The surface this nanobody covers on phosphoribosyl-AMP cyclohydrolase, from a Candidatus Bathyarchaeota archaeon, combines aromatic and aliphatic side chains with a loop rich in small, polar residues, and reaches to the enzyme's N-terminus. Every structure and every effect on binding described here is predicted by computation, not measured.

Target sequence: MEKLTLNPEKAKEIAEKLNYRHNGLVVVVAQEAETDKVLMVAFADKEAIEKTLTTGFVHYWSTQRKKLWLKGETSGNYQTLKEIYFDCDLDAVLVKVYQTGGACHLGYKTCFFRKLEDGKLQIVEKKVFGGKSEKPE

Starting nanobody: QVQLVESGGGLVQPGGSLRLSCVASGFTVSFPASNWFRQAPGKEREFVAGVLYVDDRTYYADSVKGRFTVSRDDAKNTVYLQMNSLKPEDTGVYYCKRVSESTFKALWGQGTQVTVSS

Numbering runs sequentially along each chain and follows no antibody scheme. Each mutant is made from, and compared with, the working design, meaning the best design so far.

Val54Leu lengthens a CDR2 side chain that rests against target Thr55. The result is a large predicted loss, and the swap is dropped. The model cannot place the mutant reliably, so no contacts explain this, though the site may need valine's compact shape.

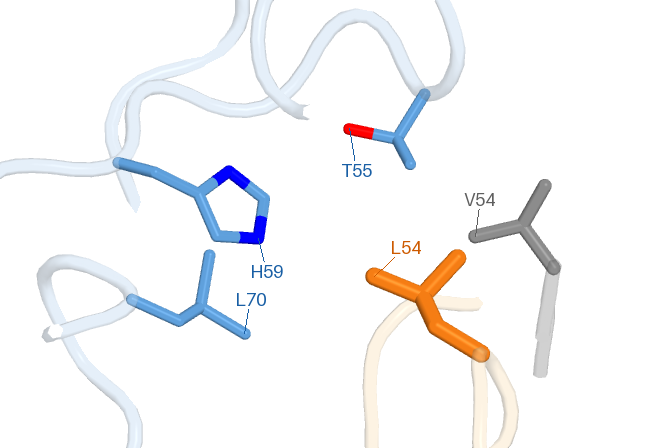
Val54Leu, with the old side chain in gray, the new one in orange, and target Thr55, His59 and Leu70 in blue. These views use one predicted model apiece and draw its polar contacts as dashes; the description keeps to bonds found in a majority of the models.

Val54Trp puts an indole in place of the same valine beside target Thr55. This mutant is far less likely to bind, by the model, and valine stays. No dependable binding arrangement emerges, plausibly because the ring needs more room than the site offers.

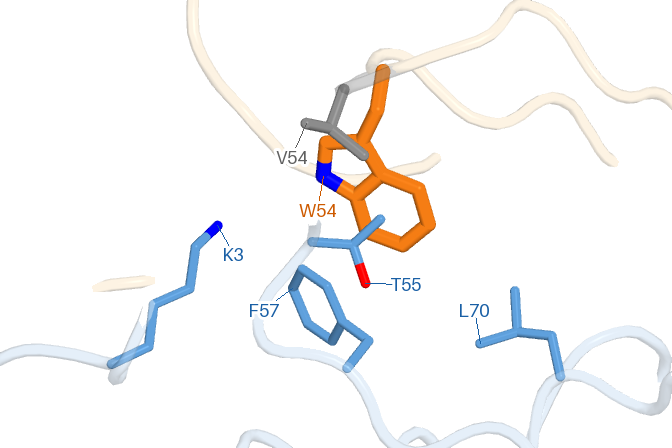
Val54Trp with target Lys3, Thr55, Phe57 and Leu70.

Ala106Thr changes a CDR3 residue that only grazes target Thr100. It brings a large predicted loss and is discarded. The modelled complex becomes uncertain, which so faint a contact does not explain; a branched side chain may disturb the shape of the loop.

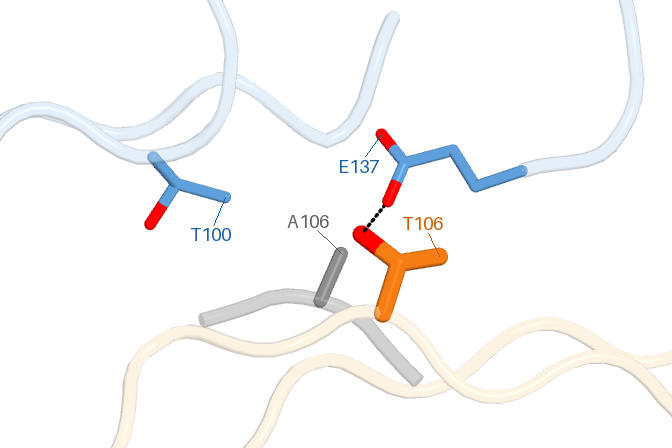
Ala106Thr with target Thr100 and Glu137.

Pro32Ile replaces a CDR1 proline lying against target Phe57. The mutant is more likely to bind, by the model, and becomes the working design. Ile32 keeps that contact, and binder Leu52 now also reaches target Tyr78. Removing proline's backbone constraint while staying hydrophobic may let the loops settle better on these aromatic rings.

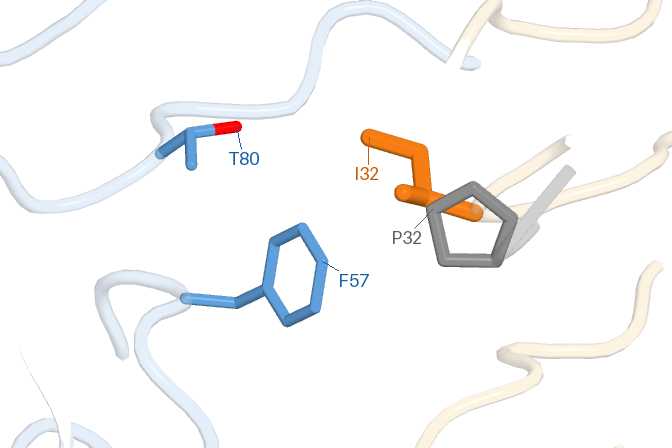
Pro32Ile with target Phe57 and Thr80.

Ser102Thr adds a methyl group to a CDR3 residue that brushes target Met1. Predicted binding is essentially unchanged, and serine stays. Threonine touches the methionine just as lightly, so the extra carbon probably finds little to do.

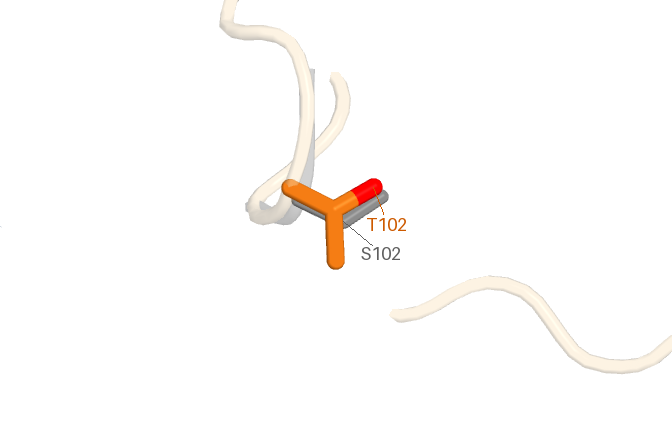
Ser102Thr, with no target residue near enough to draw.

Val99Met alters a CDR3 residue seated on target Tyr78 and Thr100. The predicted loss is large, so valine is retained. The mutant has no trustworthy placement to inspect. Methionine is also hydrophobic, which suggests that length and shape matter here.

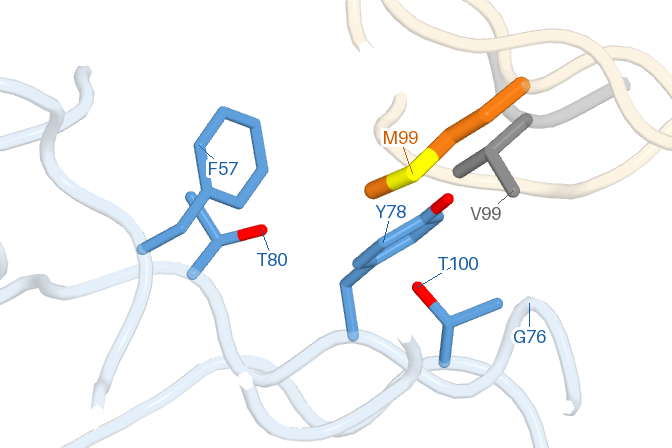
Val99Met with target Phe57, Gly76, Tyr78, Thr80 and Thr100.

Thr103Val exchanges a hydroxyl for a methyl in CDR3, where the threonine skims target Met1. The model makes this mutant less likely to bind, and it is set aside. Val103 has no lasting contact with the target. That difference explains little, although the hydroxyl may help support the loop or keep it solvated.

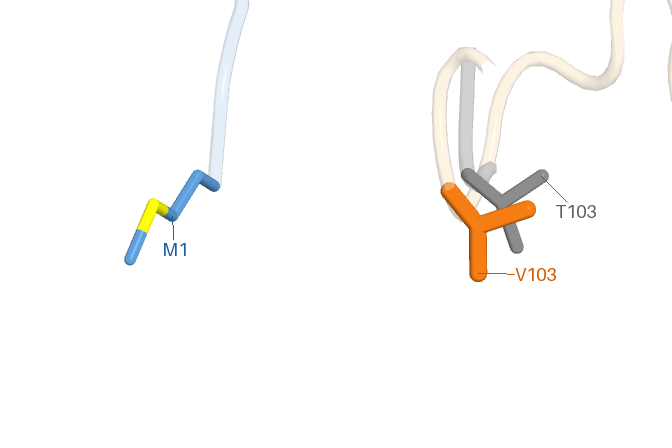
Thr103Val with target Met1.

Asp55Pro removes a CDR2 charge in marginal contact with target Thr55. The prediction hardly moves, and aspartate remains. Pro55 settles against that threonine, while binder Val54 loses its packing on target Thr55 and Phe57 and gains a backbone hydrogen bond to target Lys3. Binder Trp108 also meets target Pro136. These changes seem to cancel.

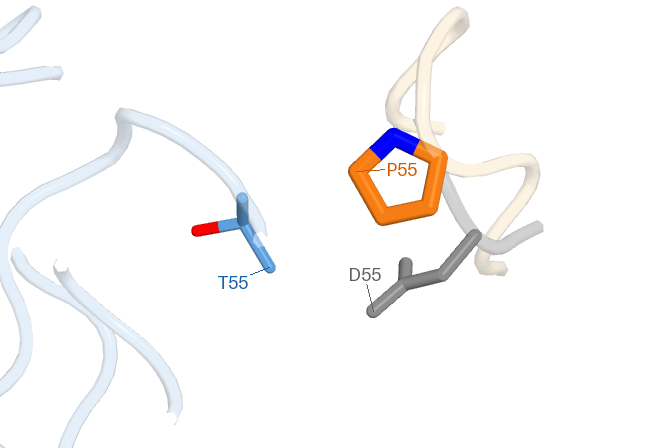
Asp55Pro with target Thr55.

Leu52Tyr puts a phenol in CDR2, where leucine nestles among target Phe57, Leu70 and Tyr78. A large predicted loss follows, and leucine is kept. The model finds no convincing way to dock the mutant. One possible reason is the cost of burying a hydroxyl in this hydrophobic patch.

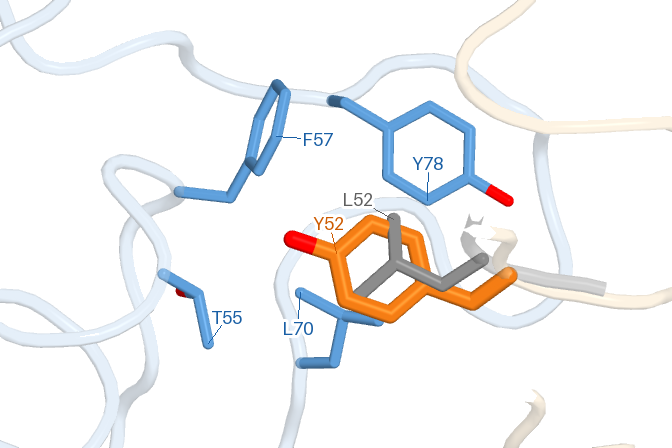
Leu52Tyr with target Thr55, Phe57, Leu70 and Tyr78.

Ala33Leu enlarges a CDR1 residue whose methyl group sits on target Tyr78. By the model, the mutant is much less likely to bind, and it goes no further. Its position on the target is unresolved; the space beside the ring probably admits only a small side chain.

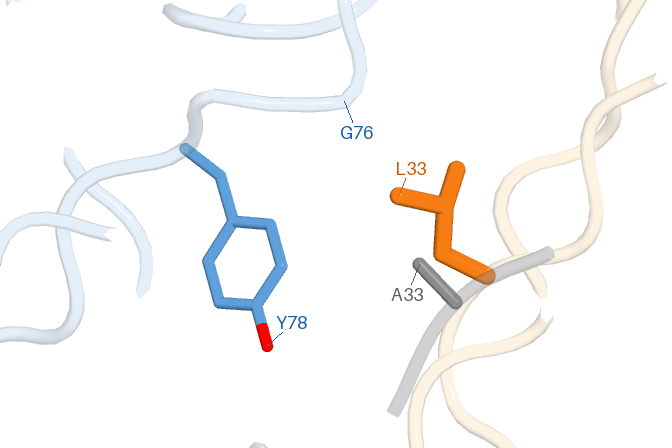
Ala33Leu with target Gly76 and Tyr78.

Phe104Tyr adds a hydroxyl to a CDR3 residue that lies against target Met1, Thr80 and Tyr98 and hydrogen-bonds through its backbone to target Thr100. This is a predicted gain, and the swap joins Pro32Ile in the working design. Tyr104 keeps those contacts and adds a hydrogen bond to the backbone of target Met1. Elsewhere, binder Asn35 bonds to the backbone of target Glu73, and binder Trp108 meets target Pro136. The hydroxyl appears to add a polar anchor without sacrificing ring packing.

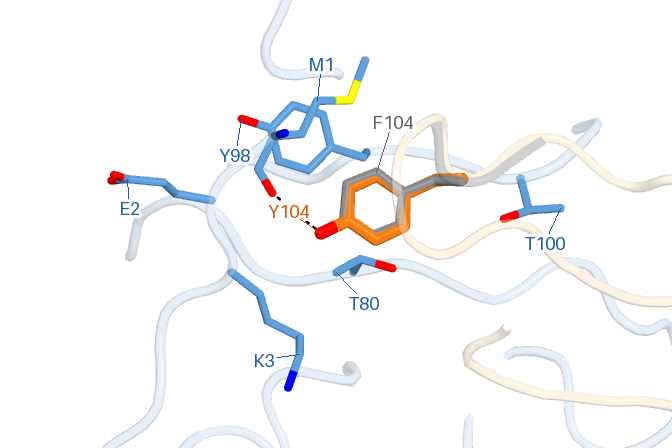
Phe104Tyr with target Met1, Glu2, Lys3, Thr80, Tyr98 and Thr100.

Arg57Ser shortens a CDR2 residue that leans on and hydrogen-bonds to target His59, close to the positive charge of target Lys51. Predicted binding stays about level, so arginine remains. Serine makes no stable contact, and binder Asn35 loses its bond to target Glu73. However, binder Phe47 now touches that glutamate, and binder Lys97 forms a salt bridge with target Glu134. Together with relief of the charge repulsion, these may offset the losses.

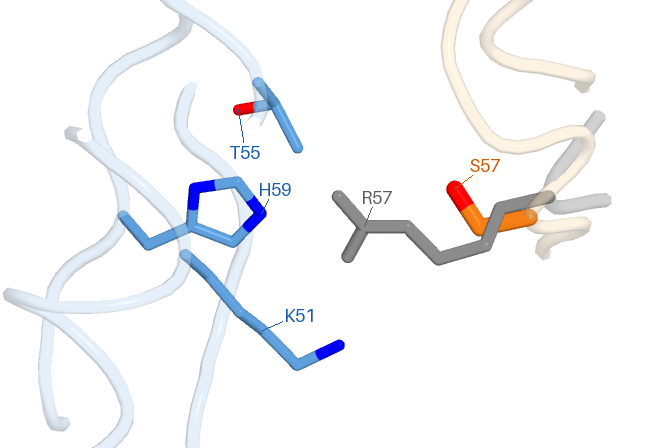
Arg57Ser with target Lys51, Thr55 and His59.

Ile32Tyr introduces an aromatic ring where the CDR1 isoleucine meets target Phe57. The outcome is a predicted loss, and isoleucine stays. Tyr32 touches target Phe57 and Tyr78 and hydrogen-bonds to target Thr80 and Thr100, while binder Arg45 loses a bond to the backbone of target Ser133. The new contacts may not repay the cost of fitting and desolvating a larger, polar group.

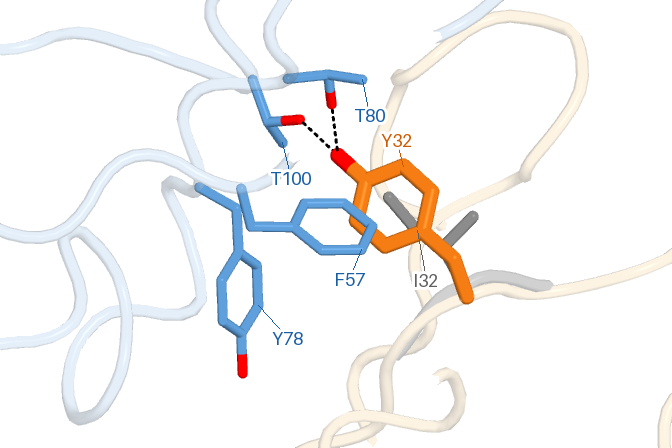
Ile32Tyr with target Phe57, Tyr78, Thr80 and Thr100.

Ser100Leu changes a CDR3 residue with no consistent hold on the target. The mutant is more likely to bind, by the model, and the swap enters the working design. Leucine makes no consistent contact either, so the interface does not explain the gain. An effect on the loop's own conformation is possible.

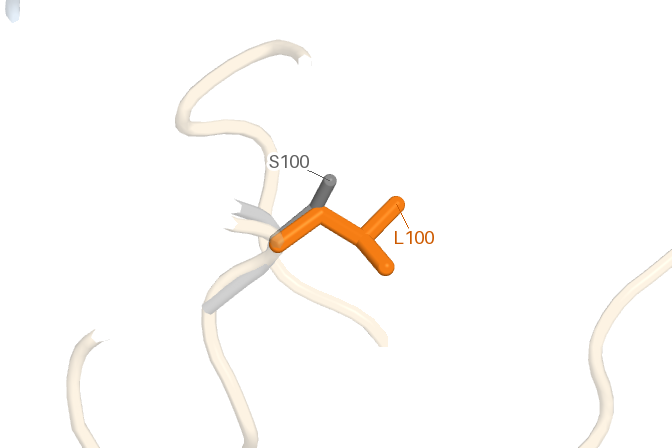
Ser100Leu, with no target residue close enough to show.

Leu52Ile shifts the branch point of the CDR2 side chain touching target Phe57, Leu70 and Tyr78. There is no clear predicted change, and leucine stays. Isoleucine keeps the same partners, although binder Phe37 loses touch with target Thr74. The patch seems to accept either hydrocarbon shape.

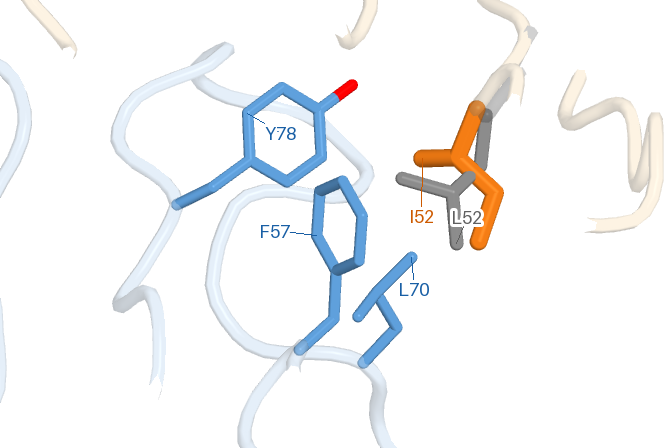
Leu52Ile with target Phe57, Leu70 and Tyr78.

Val99Tyr places a large ring where the CDR3 valine contacts target Tyr78 and Thr100. The predicted loss is large, and the swap is rejected. Tyr99 keeps both partners, touches target Gly76 and bonds to its backbone, while binder Tyr104 gains a bond to the backbone of target Lys3. However, binder Asn35 and Lys97 lose their bonds to the backbones of target Glu73 and Ser75, respectively, and binder Phe37 leaves target Thr74. The added bulk probably pries the nanobody away from this target loop.

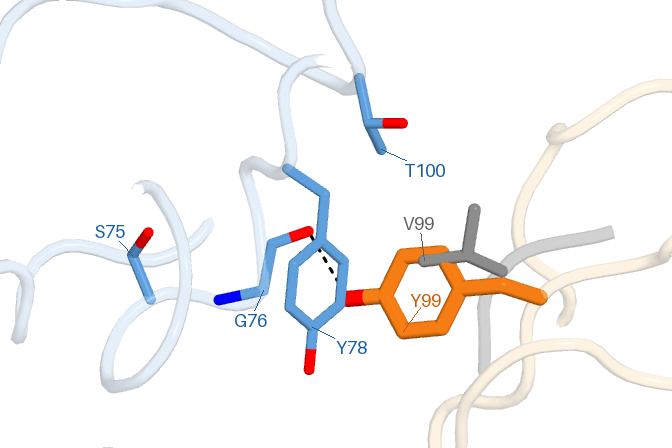
Val99Tyr with target Ser75, Gly76, Tyr78 and Thr100.

Val54Asn substitutes an amide for the CDR2 valine, which now rests on target Thr55 and Phe57. The model finds this mutant far less likely to bind, so valine is kept. Asparagine touches the same residues, but binder Asn35 loses its bond to target Glu73, and binder Arg57 no longer packs against target His59. Taken with the leucine and tryptophan results, this suggests a need for a side chain both compact and nonpolar.

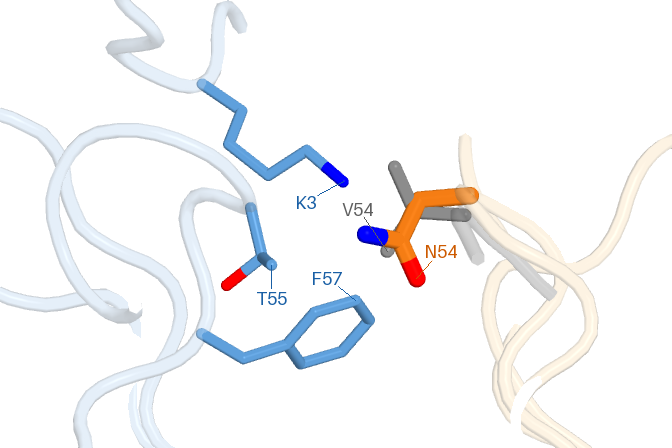
Val54Asn with target Lys3, Thr55 and Phe57.

Leu52Phe brings a phenyl ring to the CDR2 position between target Phe57, Leu70 and Tyr78. The mutant is about as likely to bind, by the model, and is not adopted. Phe52 keeps those partners and adds target Thr55, while binder Ile32 reaches target Tyr78 and binder Tyr104 reaches target Phe57. In exchange, binder Val99 leaves target Thr100, and Tyr104 loses its bond to target Met1. Since a ring is tolerated, the earlier loss with tyrosine likely stems from its hydroxyl.

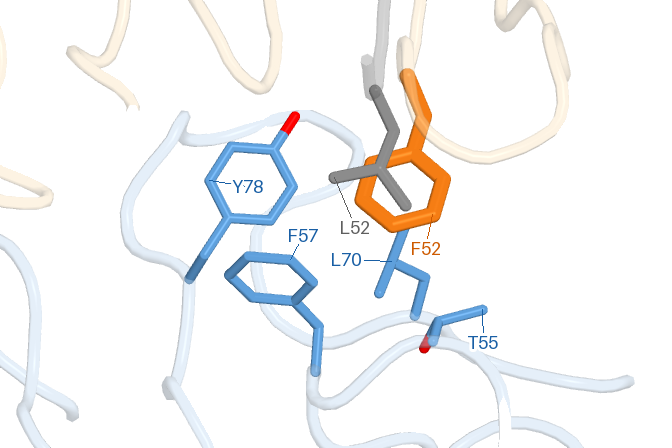
Leu52Phe with target Thr55, Phe57, Leu70 and Tyr78.

The best design overall carries Pro32Ile, Ser100Leu and Phe104Tyr. By the model, it is far more likely to bind than the starting nanobody, and its interface is predicted with confidence.

Final nanobody: QVQLVESGGGLVQPGGSLRLSCVASGFTVSFIASNWFRQAPGKEREFVAGVLYVDDRTYYADSVKGRFTVSRDDAKNTVYLQMNSLKPEDTGVYYCKRVLESTYKALWGQGTQVTVSS

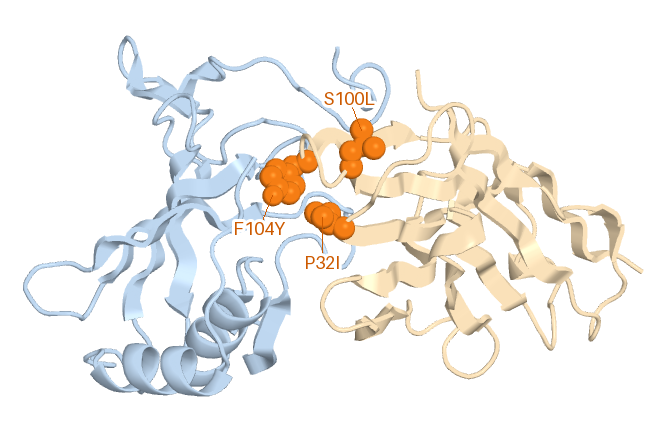
The whole final complex, with the target in pale blue, the binder in pale orange and the side chains that differ from the start as orange spheres.

Against this target, the predictions favor closely fitted nonpolar side chains over the patch formed by target Thr55, Phe57, Leu70 and Tyr78. On the binder, that means isoleucine at 32, a small alanine at 33 and compact valines at 54 and 99, while position 52 accepts leucine, isoleucine or phenylalanine. Tyrosine is preferred at binder position 104, where it combines ring packing with a hydrogen bond to the backbone of target Met1. Leucine is favored at binder position 100, despite lacking a steady contact.

The modelled interface also rests on binder Asn35 and Lys97, which hydrogen-bond to the target loop from Glu73 to Tyr78, and on binder Phe37, Phe47 and Tyr59, which lie against it. Binder Trp108 meets target Glu134 and Lys135. None of these positions is varied, so their preferences are untested. Binder Arg57 engages target His59, but serine does about as well.

The predictions argue against extra bulk at binder positions 33, 54, 99 and 106, tyrosine at 32 or 52, asparagine at 54 and valine at 103. They favor a new hydrogen bond when the surrounding fit is preserved, and give little reason to pursue added contacts for their own sake.